Side-chain choices for a nanobody against a SiaC family protein

The target is a SiaC family regulatory phosphoprotein domain-containing protein from Bacteroidota: MKDLIIKETEKTPSVSLGTNGILKIEGRSIPEDAAKFFKPILDWTREFTAPEIRIDIKLEYFNTSSSKFILEMLRLIEGNPSNDNVLVNWFYEEGDLDVLESGQYFESIIGIPFKYIEYEEL

The starting nanobody: EVQLVESGGGLVQPGGSLRLSCAASGFFFEYSDLSWVRQAPGKGLEWVATIKYHRNATDYVDSVQGRFTISRDNAKKSLYLQMNSLRAEDTAVYYCARLRVSKSLGKTTISKRGQGTLVTVSS

Modelled complex:
């Protein structure tokens, strides 16, 4: 299998899913057709495993349909018994309690540990 | 690669104390739930104690509550079990274990376990 790279647009995030276990999603996620946007991401994730997995989620904004697909991606990673060394780095802007609380909610229903990383925009 | 290496076992008299250590490598130690489990001769594995990464919350099997203390040092990537007031029934091989929690499947399992260290409590 190969790395999956998706270029950022105004309404969709950049995505970098490395076969080395470094997975990154960054930007804004408000796609008009979230199922179409996330399908290749979920399909890639179903085939993926690595001895160490780090998942960087840095979304300044995402809609409800995107949150469901992000959660499904995490469930696929959690559910694969070969993936037993996994960490989510959940980035949130200073003061953005909605993004922070969304990450905390995901962690409450997923068995993958989350590290919360605050940042400031310049 | 994930490694867990136990040490500190030995022969001790009833009422005595031992401190077990577990050196860990190859995983996100500070973000892992960790346990001690034990196996007495001819018996199955018994859970002894867990320390969770969230707030270092601890829990113990009733038979060791108040006598054993689980602790961790994230900087040294080490897990400890202080065992006080030891009894003959504490005789077992003690294993350091990393737990895998799946909340979506409602399961907690041992994902990795060390080779063990023998504790013998005998007069």
């Amino acid at each position: 299998m190969k790395d999956l790279i998706i270029k950022e647009t105004e309404k969709t995030p950049s995505v970098s899913l490395g076969t080395n276990g470094i997975l990154k999603i960054e930007g804004r996620s408000i796609p008009e057709d979230a199922a179409k946007f996330f399908k290749p991401i979920l399909d890639w994730t179903r085939e993926f495993t690595a001895p160490e997995i780090r998942i960087d989620i840095k979304l300044e904004y995402f809609n409800t349909s995107s949150s469901k697909f992000i959660l499904e991606m995490l469930r696929l990673i959690e559910g694969n018994p070969s993936n037993d060394n996994v960490l989510v780095n959940w980035f949130y802007e200073e003061g953005d309690l909605d993004v922070l609380e969304s990450g905390q909610y995901f962690e409450s229903i997923i068995g993958i540990p989350f590290k919360y990383i605050e940042y400031e925009e310049l | 690669e994930v490694q867990l290496v136990e040490s500190g076992g030995g022969l001790v008299q009833p009422g005595g104390s031992l401190r077990l250590s577990c050196a860990a490598s190859g995983f996100f130690f500070e973000y892992s739930d960790l346990s001690w489990v034990r196996q007495a001769p001819g018996k199955g594995l018994e859970w002894v104690a867990t320390i969770k990464y969230h707030r270092n919350a601890t829990d113990y099997v009733d038979s060791v509550q108040g006598r054993f203390t689980i602790s961790r040092d994230n900087a040294k990537k080490s897990l400890y079990l202080q065992m006080n007031s030891l009894r003959a029934e504490d005789t077992a091989v003690y294993y350091c274990a990393r737990l895998r929690v799946s909340k979506s499947l409602g399961k907690t399992t041992i994902s990795k376990r060390g080779q063990g260290t023998l504790v013998t409590v005998s007069s």

The site spans helices, strands and loops. The nanobody's CDR1 lies against target Asn85, Leu87 and their neighbours, CDR2 meets target Glu107 and Pro113, and CDR3 reaches target Glu78, Asp84, Ile109 and Ile110. Numbering runs sequentially along each chain, without an antibody scheme.

All structures and binding outcomes here are computed predictions, not measurements. Each mutant is built on and compared with the template, meaning the best design so far, and every replacement is in the nanobody.

1. Threonine in place of Ser104, with leucine in place of Lys107, is predicted to strengthen binding. Both sit in CDR3. Threonine keeps the hydrogen bond that serine makes to target Glu78 and adds a methyl group, while position 107 has no lasting contact with the target as either lysine or leucine. The contacts do not explain the gain, and neither replacement can be credited alone. Both enter the template.

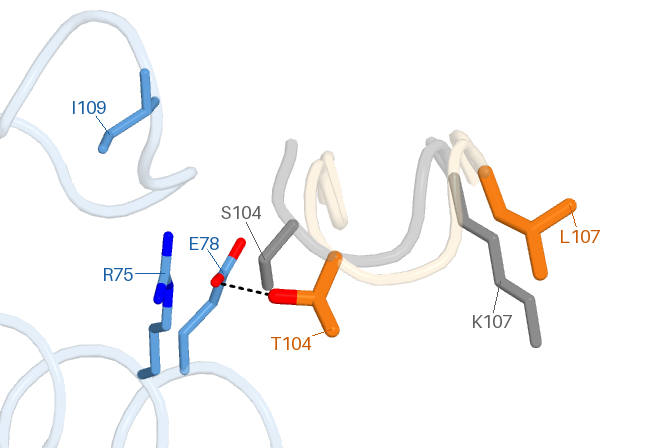
Threonine in place of Ser104 and leucine in place of Lys107, with old side chains gray, new ones orange, and target Arg75, Glu78 and Ile109 blue. Each close-up shows one of several predicted models, with close polar atoms joined by dashes; the text goes by what most predictions agree on, which may be fewer bonds.

2. With histidine in place of Phe28 and arginine in place of Thr104, predicted binding is much weaker. In the template, Phe28 of CDR1 rests against target Glu52, Arg54, Asn85, Val86 and Leu87, and Thr104 hydrogen-bonds to target Glu78. The mutant cannot be placed reliably on the target. A more polar ring at 28 or a much longer side chain at 104 could be responsible, and neither is kept.

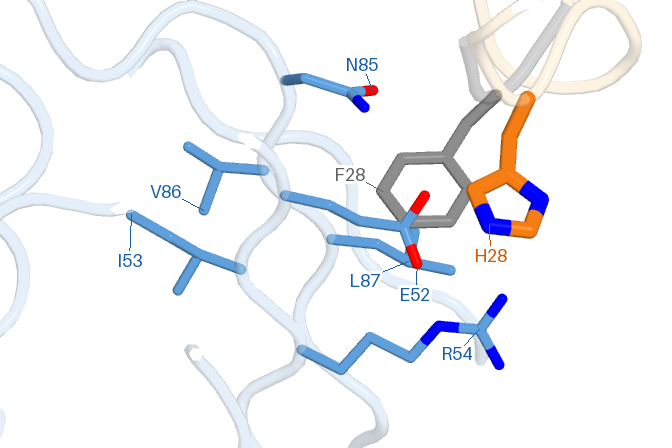
Histidine in place of Phe28, overlaid on the template's pose beside target Glu52 to Arg54 and Asn85 to Leu87.

3. Asparagine in place of Phe28 is predicted to weaken binding greatly. Again there is no trustworthy bound model, but this time a single replacement is responsible. A small polar amide probably cannot stand in for a broad ring that covers target Val86, Leu87 and the residues around them. Phe28 stays.

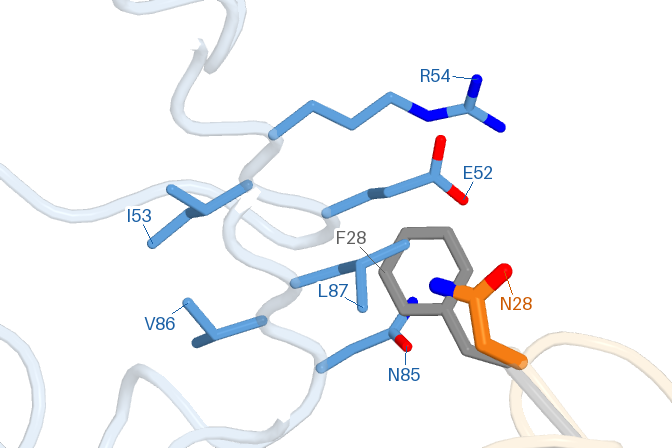
Asparagine in place of Phe28, overlaid on the template's pose near target Glu52, Arg54, Asn85 and Leu87.

4. Glutamate in place of Ala57 leaves predicted affinity about the same. Neither side chain at this CDR2 position engages the target consistently, which may be why the added charge is tolerated. The backbone hydrogen bond from nanobody Phe28 to target Asn85 disappears at no evident cost. The template keeps alanine.

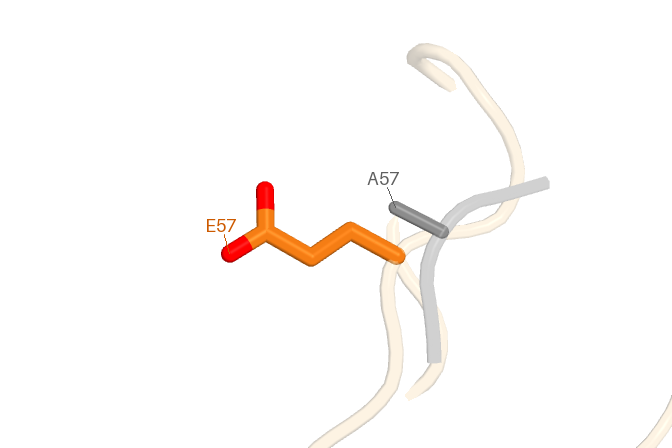
Glutamate in place of Ala57, with no target residue near enough to be drawn.

5. The mutant with lysine in place of Tyr53 and threonine in place of Ser111 is predicted to bind far more weakly. Tyr53 in CDR2 hydrogen-bonds to target Glu107 and leans on target Pro113, whereas Ser111 in CDR3 only grazes target Asp84. No dependable bound arrangement emerges for the mutant. Losing the tyrosine is a plausible cause, although the paired replacements cannot be separated. Both are dropped.

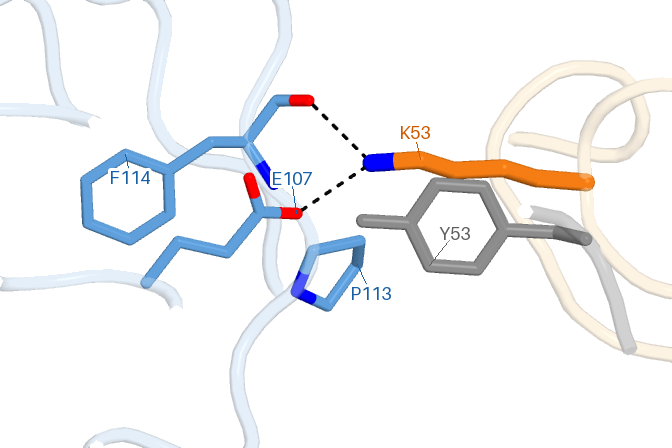
Lysine in place of Tyr53, with target Glu107, Pro113 and Phe114.

6. Tryptophan in place of Phe28 is predicted to be harmless, with no clear gain. The larger ring still covers target Glu52, Asn85, Val86 and Leu87, though the contact with target Arg54 and the backbone hydrogen bond to Asn85 are gone. Set beside the asparagine result, this suggests that a broad, mostly nonpolar face matters more here than that bond. The template is unchanged.

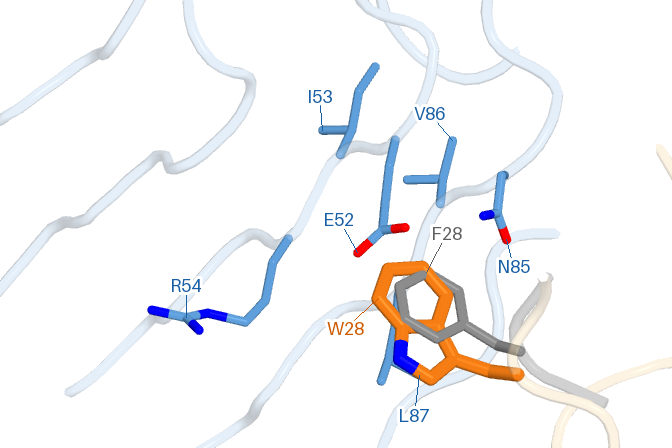
Tryptophan in place of Phe28, shown with target Glu52, Arg54, Asn85, Val86 and Leu87.

7. With asparagine in place of Ser102, predicted affinity is higher. Serine at this CDR3 position only brushes target Glu78, while the longer asparagine settles against it. Nearby, nanobody Val101 gains contact with target Gly111, and nanobody Lys103 loses a hydrogen bond to the backbone of target Ser108. A closer overall fit of the loop seems to outweigh that loss. Asn102 is carried forward.

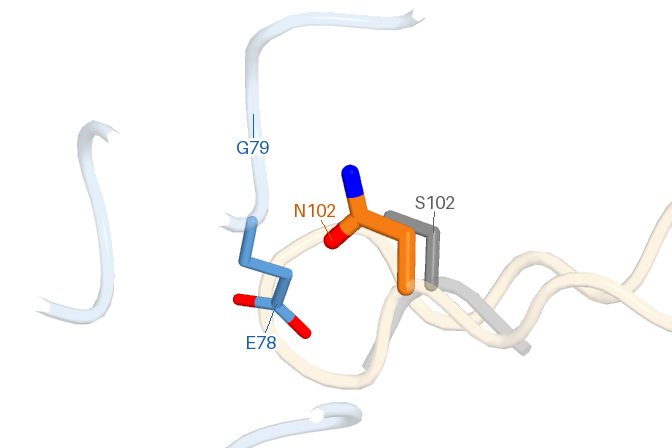
Asparagine in place of Ser102, beside target Glu78 and Gly79.

8. Aspartate in place of Lys112 is predicted to be harmful. The CDR3 lysine has no persistent target contact, but aspartate puts a negative charge close to target Asp84, and repulsion is the likely explanation. A position can therefore matter through its charge even when it holds on to nothing. Lys112 remains.

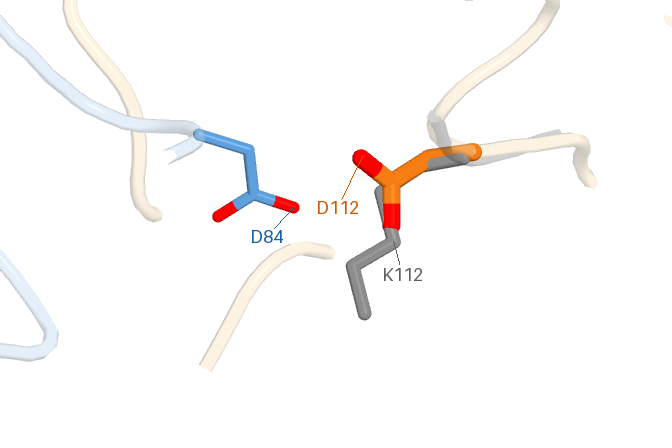
Aspartate in place of Lys112, with target Asp84.

9. Isoleucine in place of Tyr53 makes predicted binding much weaker. The mutant has no convincing placement on the target. Isoleucine is hydrophobic, but it lacks both the hydroxyl for bonding to target Glu107 and the flat ring that suits target Pro113. Hydrophobicity alone appears insufficient here, so the template retains tyrosine.

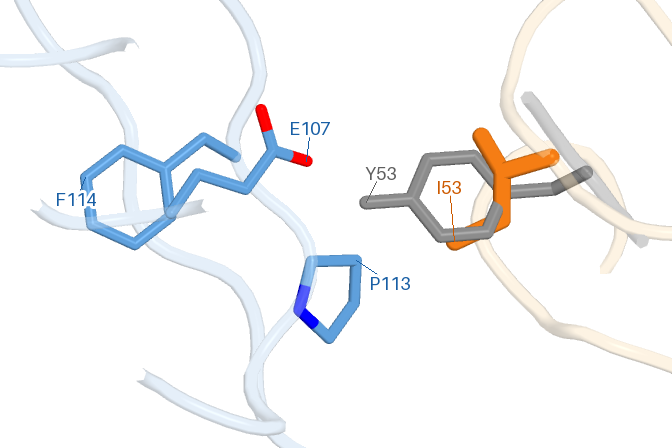
Isoleucine in place of Tyr53, near target Glu107, Pro113 and Phe114.

10. Tyrosine in place of Lys103 is predicted to weaken binding sharply. Either residue at this CDR3 position lies against target Ile109, Ile110 and Gly111 and bonds through its own backbone to target Glu78. Only lysine hydrogen-bonds to the backbone of target Glu107, and the mutant also loses the contact between nanobody Val101 and target Gly111. Lysine probably fits because its slim hydrocarbon stem ends in a positive hydrogen-bond donor, and it is kept.

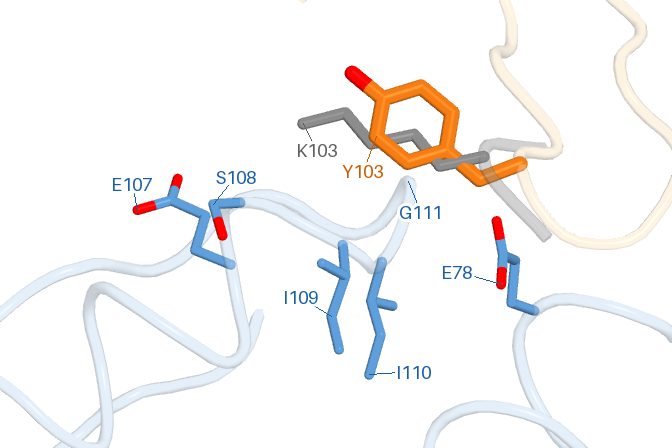
Tyrosine in place of Lys103, with target Glu78 and Glu107 to Gly111.

11. With leucine in place of Arg100, predicted affinity is far lower. This CDR3 arginine hydrogen-bonds to the backbone of target Glu78 and Asn80 and rests against target Pro81 and Asp84. Leucine is shorter and its side chain cannot donate hydrogen bonds, which likely explains why no reliable complex is modelled. Arg100 stays.

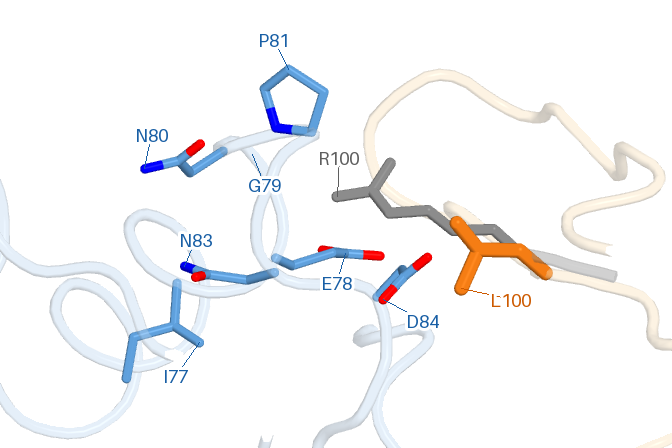
Leucine in place of Arg100, among target Glu78, Asn80, Pro81, Asn83 and Asp84.

12. The mutant with methionine in place of Phe28 is predicted to bind more weakly. Methionine still reaches target Arg54 and Leu87 but gives up Glu52, Asn85 and Val86, along with the backbone hydrogen bond. The penalty is milder than with asparagine, consistent with a flexible nonpolar chain doing part of an aromatic ring's job. The template keeps Phe28.

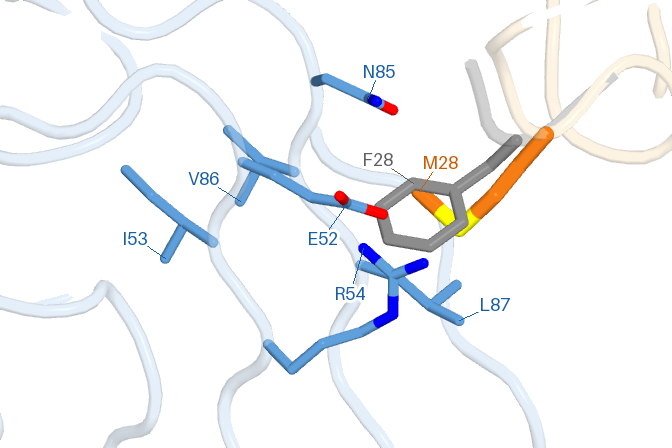
Methionine in place of Phe28, beside target Glu52 to Arg54 and Asn85 to Leu87.

13. Lysine in place of Arg98 is predicted to be helpful. It preserves the salt bridge from CDR3 to target Asp84 and adds a hydrogen bond to that residue's backbone. Nanobody Ser111 now hydrogen-bonds to Asp84 instead of simply touching it, and the backbone of nanobody Gly26 bonds to target Asn85. The smaller charged tip may let these neighbours settle around the target loop. Lys98 joins the template.

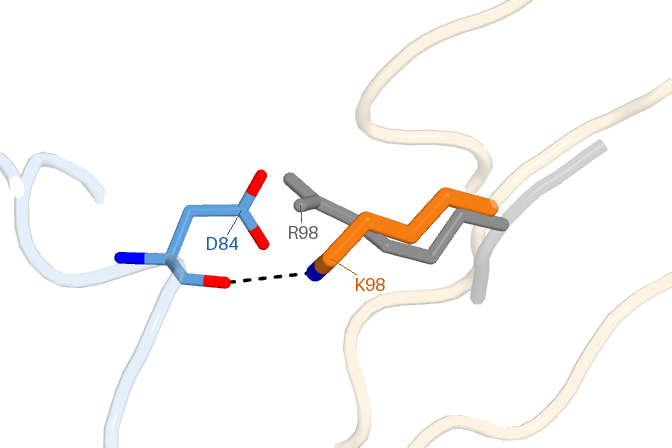
Lysine in place of Arg98, with target Asp84.

14. With glycine in place of Ser111, predicted binding is much weaker. Removing the side chain removes its hydrogen bond to target Asp84, and the bond from nanobody Gly26 to target Asn85 goes too. A new salt bridge between nanobody Arg100 and target Asp84 evidently does not compensate. Glycine may also make CDR3 floppier. Serine is retained.

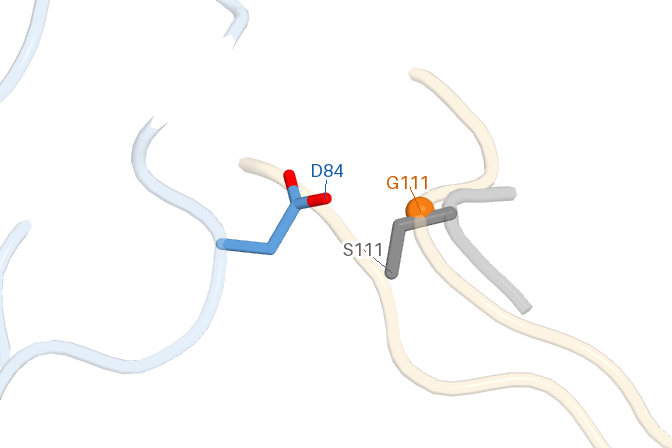
Glycine in place of Ser111, shown with target Asp84.

15. Histidine in place of Ser111 is predicted to be very harmful. It both hydrogen-bonds to target Asp84 and presses against it, and nanobody Arg100 gains a salt bridge there, but nanobody Lys98 loses its own. The ring may crowd a spot that suits a small hydroxyl, so keeping a hydrogen bond is not enough. The template stays as it is.

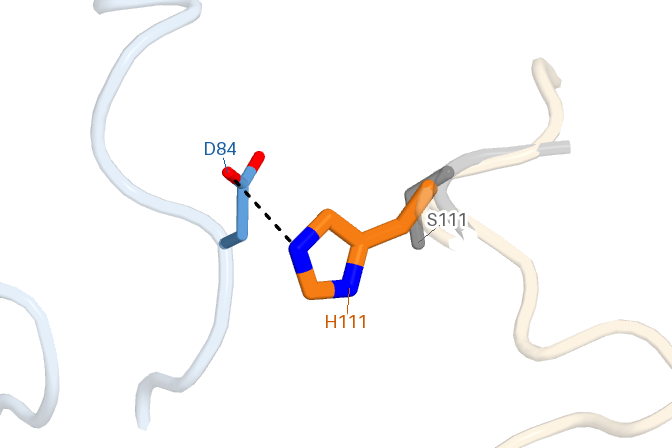
Histidine in place of Ser111, beside target Asp84.

16. Tryptophan in place of Phe28, together with arginine in place of Lys98, gives lower predicted affinity. Tryptophan again loses target Arg54 and the backbone bond to target Asn85. Arginine makes the same kinds of contact with target Asp84 as lysine, so the contacts reveal no penalty there. Mutants 6 and 13 point to arginine as the likelier cause, but this pair does not isolate it. Neither replacement is kept.

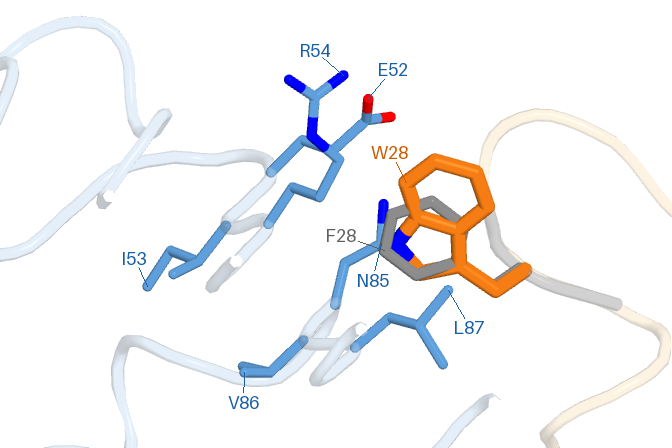
Tryptophan in place of Phe28, near target Glu52, Arg54 and Asn85 to Leu87.

The best design overall is mutant 13, which carries Lys98, Asn102, Thr104 and Leu107 and is predicted to bind far more tightly than the starting nanobody: EVQLVESGGGLVQPGGSLRLSCAASGFFFEYSDLSWVRQAPGKGLEWVATIKYHRNATDYVDSVQGRFTISRDNAKKSLYLQMNSLRAEDTAVYYCAKLRVNKTLGLTTISKRGQGTLVTVSS

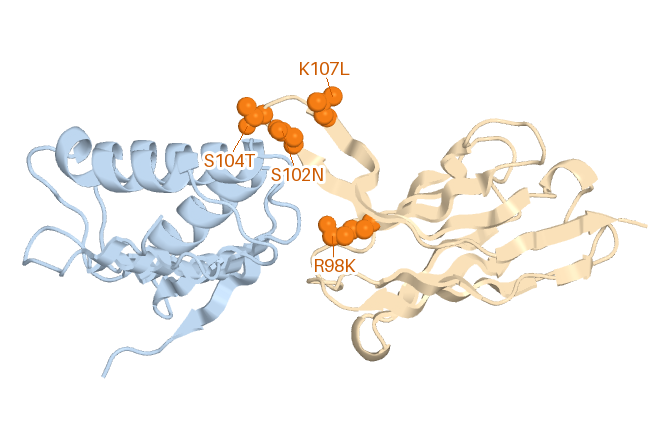
The final complex, with the target pale blue, the nanobody pale orange and side chains that differ from the start as orange spheres.

For this target, the predictions favor aromatic side chains in CDR1 and CDR2. Nanobody position 28 does best with phenylalanine or tryptophan over target Asn85 to Leu87, and position 53 with tyrosine against target Glu107 and Pro113. Nanobody Tyr31 and His54 also line the interface, although their alternatives are untested.

In CDR3, the predictions favor positive charge and hydrogen-bond donors. That means Lys98 and a small Ser111 at target Asp84, Arg100 along the backbone of target Glu78, Asn80 and Asn83, and Lys103 reaching the backbone of target Glu107. Nanobody Asn102 and Thr104 supply compact polar contacts with target Glu78.

The same predictions argue against small polar or flexible side chains at nanobody position 28, giving up Tyr53, leucine at 100, tyrosine at 103, removing the side chain or adding a ring at 111, and a negative charge at 112, close to target Asp84.